User: What is the target, and where does the nanobody sit on it?

Target sequence: MSNNVFTLDDLRAEIERQYAPLSFSADGEEFVLRSLLRIGKKDREAILGKLKTLEDTDESTFSEAELVEILKFVLGAVVADGKGPRLLTILGDDLLLLRGLMERWTEATQPGEALPSPA

Starting nanobody: QVQLVESGGGLVQAGGSLRLSCAVSGRNLSFAVIGWFRQAPGKEREFVATIRWSSGRTLYADSVKGRFTISRDTAKNMVFLQMNSLKIEDTALYYCAVAYIWSLGSFTDEDIYKYWGQGTQVTVSS

Expert: The target is a tail assembly chaperone from Pseudonocardiaceae. Its site spans helices and loops, mixing hydrophobic residues such as L36, L51 and M102 with acidic ones such as E55, E103 and E107. Every structure and effect on binding here is a computational prediction, not a measurement. Numbering runs sequentially along each chain, without an antibody scheme.

User: In trial 1, does S54G/S55R/Y100W improve recognition of the target?

Expert: No, predicted recognition is far worse than for the starting design, which is the reference. Both CDR2 serines only graze the target. G54 has no lasting contact, while R55 forms a salt bridge with target E107 but lies near target R104, where repulsion may offset the gain. W100 rests against target E55 as the tyrosine does.

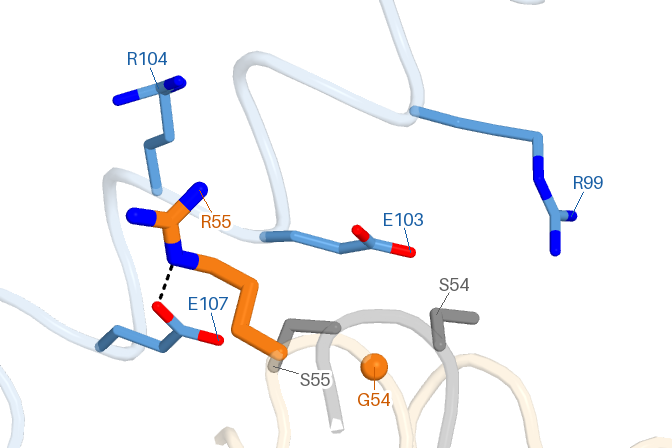
S55R and S54G beside target R99, E103, R104 and E107, with old side chains gray, new ones orange and target residues blue. In every panel, a dashed line is a polar contact in that particular model; the text counts only contacts that most of the models share.

User: Should trial 2, R27Y/Y100F, be considered a downgrade from the reference?

Expert: Yes, a predicted downgrade. In CDR1, R27 hydrogen-bonds to the backbone of target E55, whereas Y27 only brushes target G112. In CDR3, F100 lacks the tyrosine hydroxyl and moves from target E55 to E103 as the binder shifts. Losing both contacts with E55 may contribute.

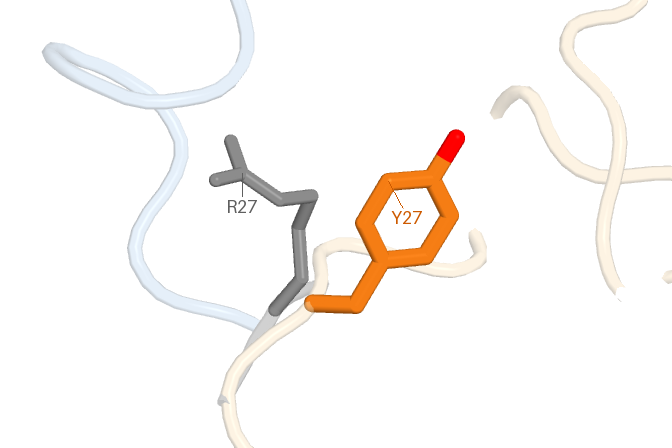
R27Y, with the old binder laid onto the new pose and no target residue near enough to draw.

User: Is S103H/S106Y, trial 3, likely to make the binder stickier?

Expert: No, it is predicted to be less sticky. CDR3 position 103 trades its backbone hydrogen bond to target Q110 for a bond to target R99. Y106 meets target E59, where the serine has no regular partner. The binder shifts, so these contacts seem to replace the old arrangement instead of adding to it.

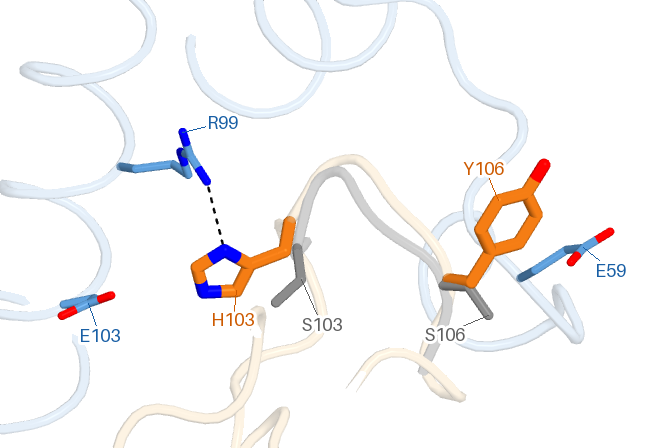
S103H and S106Y with target E59, R99 and E103, the old binder overlaid on the new pose.

User: Does R57K/I101H/S103Y confer better recognition in trial 4?

Expert: No, modelled recognition worsens. Binder position 57 leaves its faint contacts with target E107 and E113 for P116. H101 keeps the isoleucine's packing against target T106 and adds hydrogen bonds to T106 and Q110, while binder position 103 turns from target Q110 to E55. The pose shifts, and the contacts alone do not explain the decline.

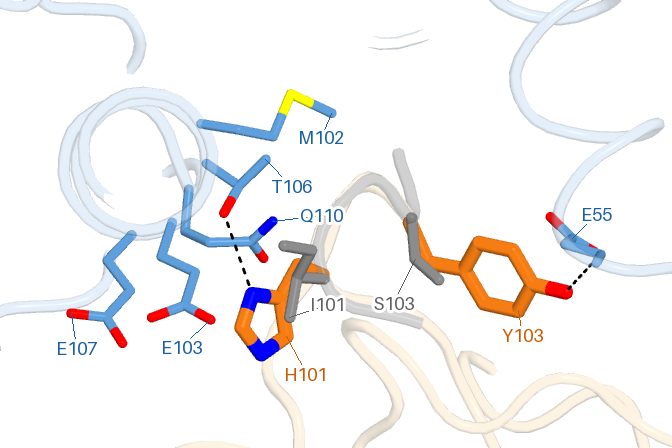
I101H and S103Y among target E55, M102, T106 and Q110.

User: Is trial 5, S54D/L104F, a step down from the reference?

Expert: Yes, a large predicted step down. The binder's L104 nestles against target L36 and L37, but F104 finds no stable contact. Nor does D54, whose parent serine skims target R99 and E103. The ring may fit the leucine patch poorly, and target E103 may repel the aspartate.

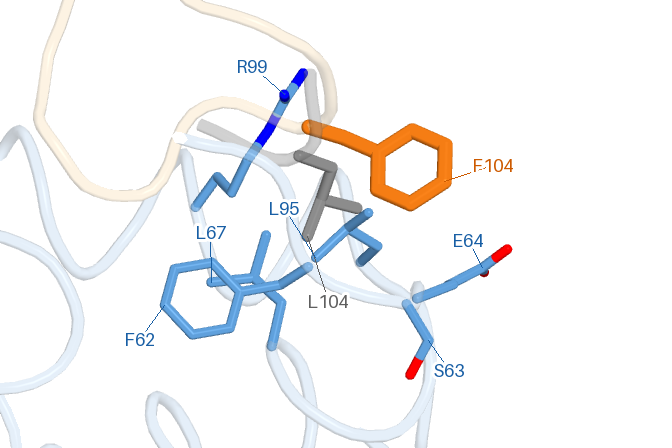
L104F with target F62, L67, L95 and R99, the old binder overlaid on the new pose.

User: Would S55L/Y100L/S103H make the binder stickier in trial 6?

Expert: No, it is expected to be less sticky. L55 lies against target E107, which the serine only grazes. L100 retains the contact with target E55, and H103 the backbone bond to target Q110. The pose shifts, but no lost contact clearly accounts for the result.

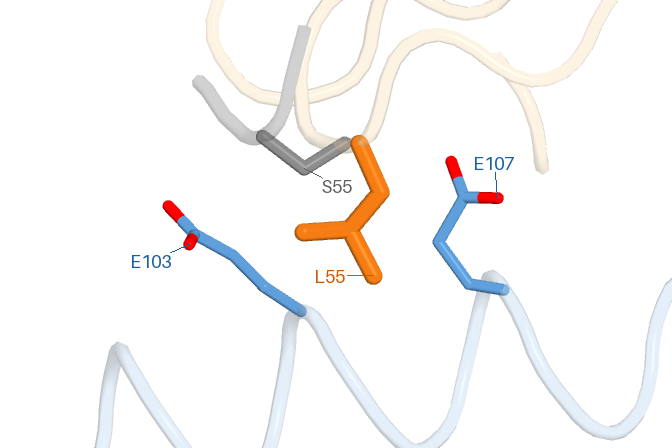
S55L beside target E103 and E107.

User: In trial 7, does N28F/R57V improve recognition?

Expert: No, computed recognition worsens. Binder position 28 leaves target E59 for the hydrophobic L54, F62 and L67, while V57 loses the arginine's light contact with target E107 and E113. Those nonpolar neighbours suit phenylalanine, but the accompanying shift in pose may cost more than they offer.

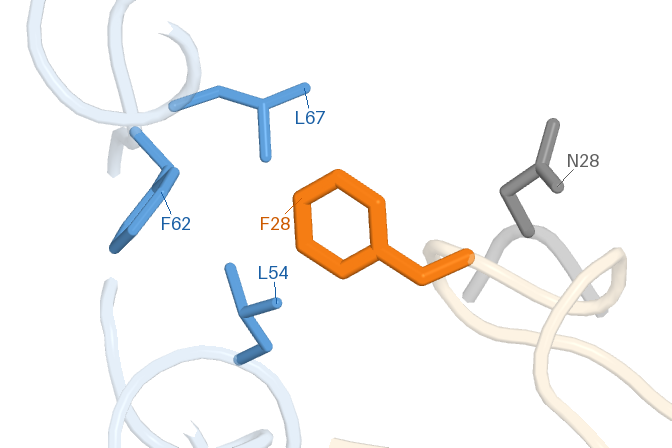
N28F with target L54, F62 and L67, the old binder overlaid on the new pose.

User: Should R27D/R52K/F107P, trial 8, count as a downgrade?

Expert: Yes, the prediction is a downgrade. The binder's R52 forms salt bridges with target E103 and E113 and a hydrogen bond with T106. In a shifted pose, the lysine instead engages target E55, T57 and E59. D27 loses the bond to target E55, and P107 the packing against target E113. Lysine may be unable to reproduce the network of arginine's broad tip.

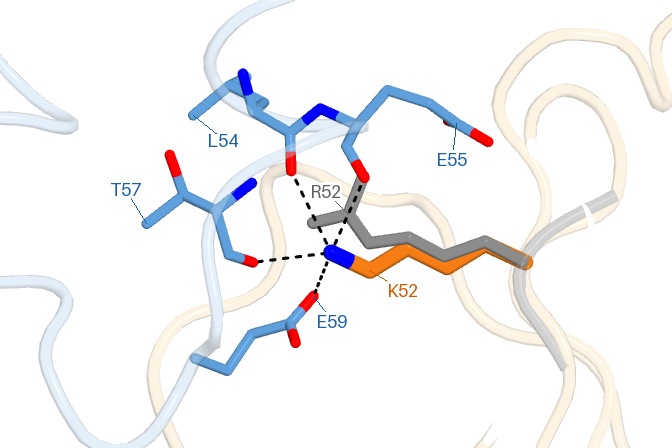
R52K with target L54, E55, T57 and E59, the old binder overlaid on the new pose.

User: Is trial 9, L29I/S106P/F107L, likely to give a stickier binder?

Expert: Yes, it is predicted to be stickier and becomes the reference. P106 lies against target E113, where the serine has no lasting contact, and binder position 107 moves from target E113 to Q110. Neither residue at position 29 holds the target. As the pose adjusts, binder R52 gains a salt bridge with target E107. Proline may steady CDR3, though no mutation can be credited alone.

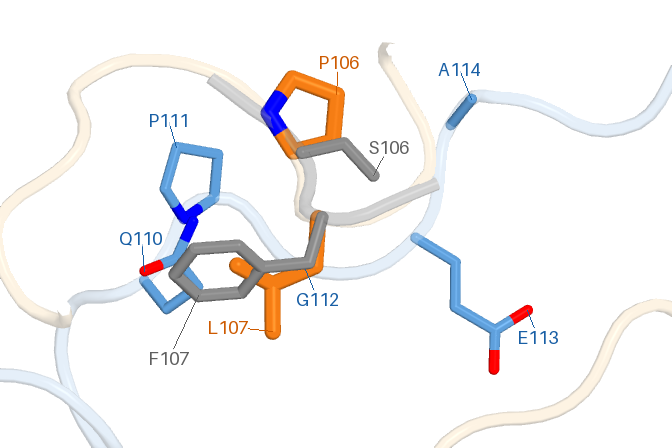
S106P and F107L beside target Q110 through A114.

User: Does R57K/Y100H/P106G improve on that recognition in trial 10?

Expert: No, predicted recognition is far worse. In the reference, binder R57 pairs with target E107, while Y100 and P106 rest on target E55 and E113. The variant cannot be placed reliably, so its contacts are unknown. A looser CDR3 with glycine is one possible cause.

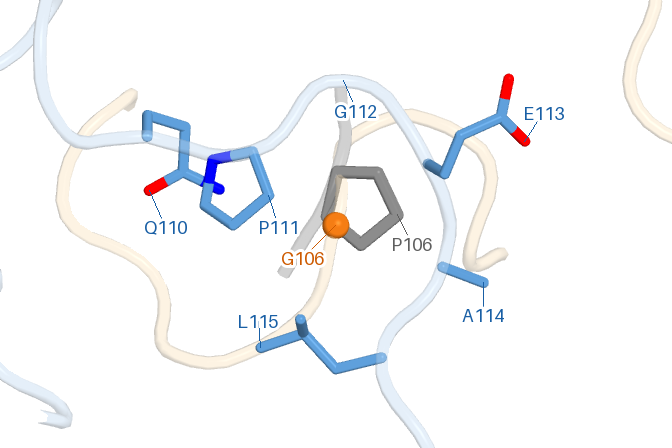
P106G beside target Q110 through L115.

User: Is L59G/I101L/S103V, trial 11, a downgrade from the reference?

Expert: Yes, a large computed downgrade. L101 loses the isoleucine's packing against target T106, and V103 the serine's faint contact with target Q110 and P111. Binder position 59 has no regular partner either way. The pose shifts, and CDR1 loses bonds to target D56 and E59. Altered side-chain branching may reshape CDR3, or glycine may loosen CDR2.

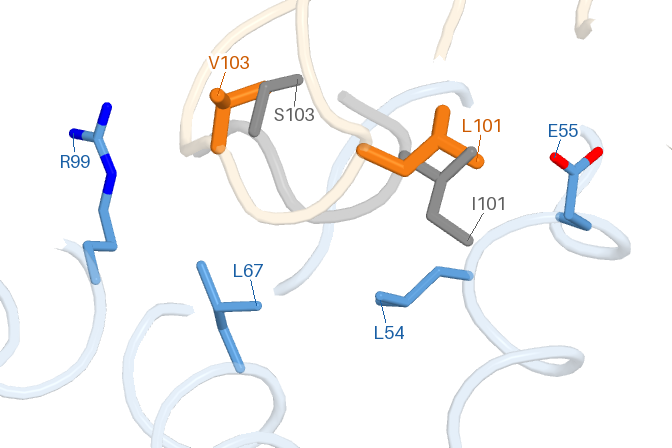
I101L and S103V with target L54, E55, L67 and R99, the old binder overlaid on the new pose.

User: Is R27Q/R57S likely to add stickiness in trial 12?

Expert: Yes, it is expected to be stickier and is carried forward as the reference. Q27 hydrogen-bonds to the target backbone at T57 instead of E55 and D56. The binder's S57 replaces a salt bridge to target E107 with a hydrogen bond. Binder R52 also loses its bridge to E107, and N28 its hydrogen bond to target E59. Smaller, neutral donors may fit better, but the contacts do not readily explain the gain.

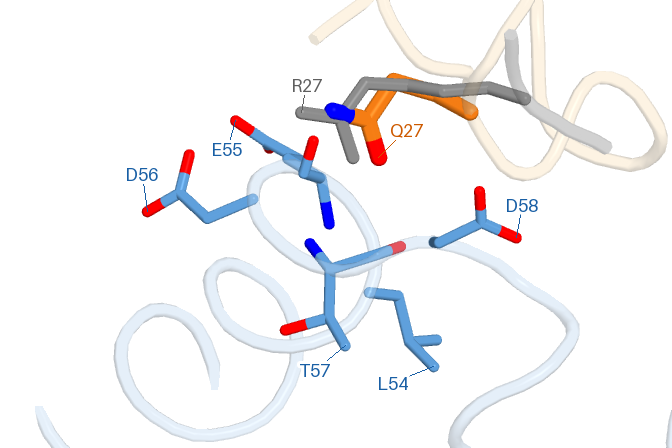
R27Q beside target L54 through D58.

User: In trial 13, does N28D/L104R/Y115T confer improved recognition?

Expert: No, modelled recognition falls sharply. The reference's L104 sits among target L36, L37, R44 and L48, whereas R104 meets target F62 and L67 in a different pose. Binder position 28 moves from target E59 to Q110, and T115 loses the tyrosine's slight contact with target E55 and D56. A positive charge plausibly suits neither the leucines nor R44.

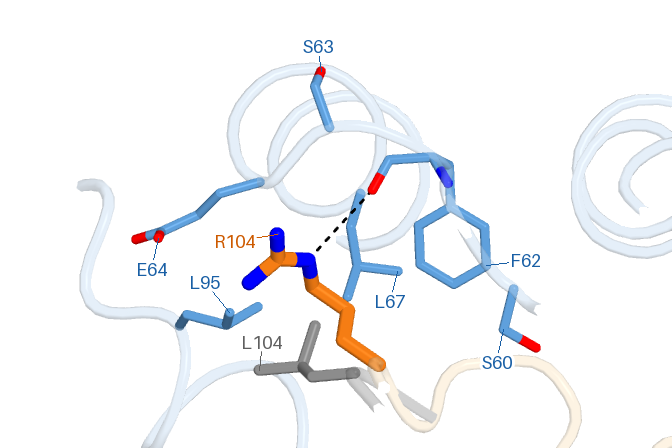
L104R with target F62, E64, L67 and L95, the old binder overlaid on the new pose.

User: Should trial 14, S30A/R52N/G105D, be considered a downgrade?

Expert: Yes, a large predicted one. N52 makes only a hydrogen bond to target E107, giving up arginine's bonds to target E103 and T106. D105 loses glycine's backbone bond to target Q110, and A30, like the serine, stays peripheral. The pose shifts, perhaps because asparagine lacks reach and charge, or because CDR3 needs glycine's backbone freedom there.

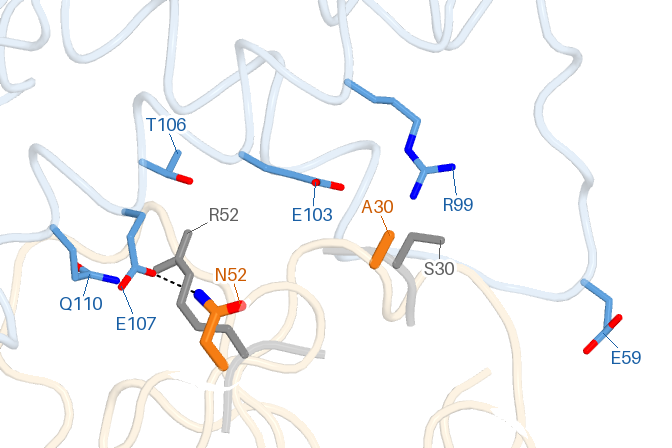
R52N and S30A among target R99, E103, T106 and E107.

User: Would N28E/S55H/L104D, trial 15, make the binder stickier?

Expert: No, it is predicted to be far less sticky. The binder docks differently: position 28 moves from target E59 to T106 and the Q110 loop, and position 55 from target E103 to the E55 backbone. D104 leaves the leucine patch for target L95, near the like-charged E64. The cost of burying a charge may again disfavor the original pose.

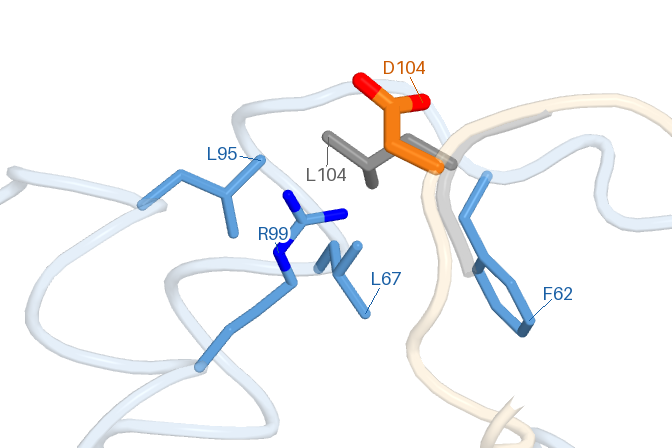
L104D with target F62, L67, L95 and R99, the old binder overlaid on the new pose.

User: Does W102H/S103L/K114W improve recognition in trial 16?

Expert: No, computed recognition is far worse. The reference's W102 lies against target L51, L54 and M102 and hydrogen-bonds to E55. Its K114 pairs with target E55 and D56, despite the nearby target K52, and its S103 skims target Q110 and P111. The variant's placement is too uncertain to read, but losing the large ring and the charge could both matter.

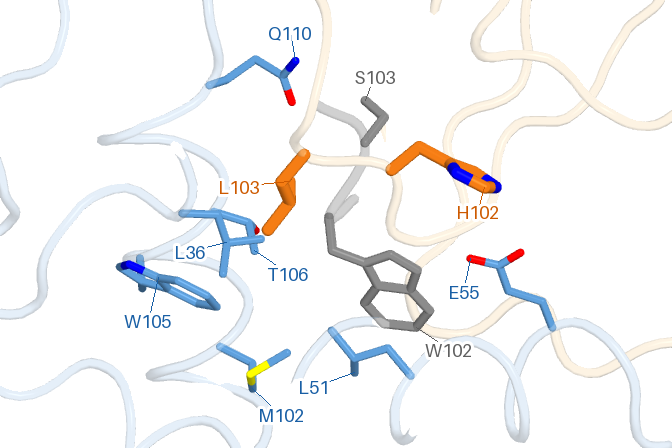
W102H and S103L with target L51, E55, M102 and Q110, the variant overlaid on the earlier design's pose.

User: Is trial 17, Q27G/S55G/S57Y, a downgrade from the reference?

Expert: Yes, a modelled downgrade. Binder position 27 switches from the backbone of target T57 to that of E59. G55 loses serine's hydrogen bond to target E103, and Y57 trades the bond to target E107 for packing along P116 to P118. Binder S54 gains a bond to E103, but R52 loses its salt bridge there, suggesting a poorer CDR2 network.

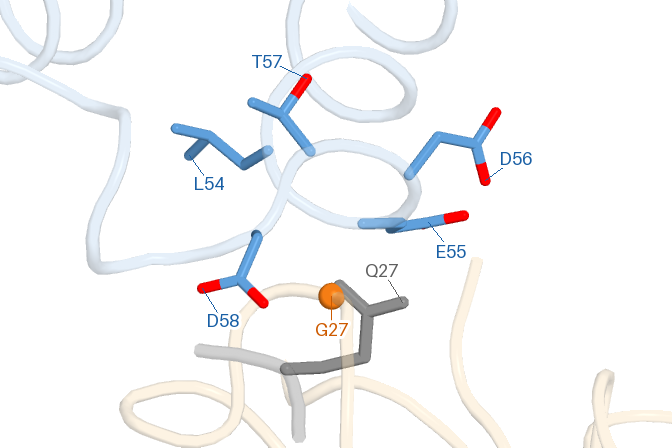
Q27G beside target L54 through D58.

User: Which design comes out best overall?

Expert: The predictions favor the trial 12 design, which carries R27Q/L29I/R57S/S106P/F107L and has a confidently modelled interface.

Final sequence: QVQLVESGGGLVQAGGSLRLSCAVSGQNISFAVIGWFRQAPGKEREFVATIRWSSGSTLYADSVKGRFTISRDTAKNMVFLQMNSLKIEDTALYYCAVAYIWSLGPLTDEDIYKYWGQGTQVTVSS

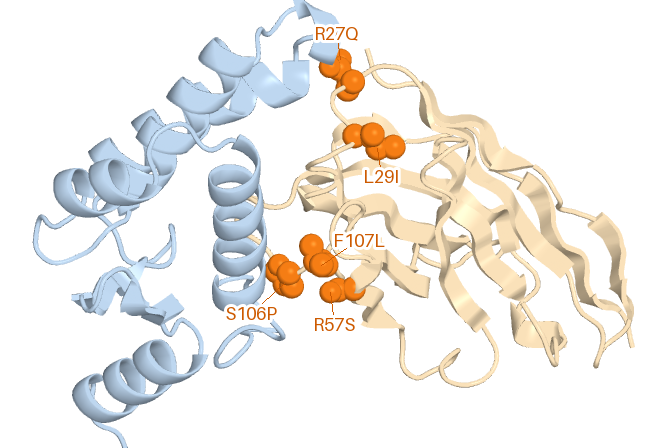
The whole final complex, with the target pale blue, the binder pale orange and side chains that differ from the start as orange spheres.

User: What does this target want from a binder?

Expert: The predictions favor hydrophobic anchors flanked by polar contacts, though mutations always come in groups, so each position's role is inferred. The binder's anchors are a large aromatic, W102, against target L51, L54 and M102; an aliphatic L104 against target L36, L37 and L48; and the never-varied F31 against target L54, L67 and L71.

The target's E103 to E107 stretch appears to suit arginine at binder position 52 and small hydroxyl side chains at 55 and 57. Binder Y100 and the positive K114 meet target E55, and a neutral Q27 bonds to the nearby backbone. In CDR3, I101 rests on target T106, while G105, P106 and L107 follow the target's loop at Q110 and P111.

On the binder, the predictions disfavor designs with a charge or aromatic ring at 104, a shorter side chain at 52, or replacements from Y100 through S103. They also suggest caution with new contacts gained at the expense of these anchors.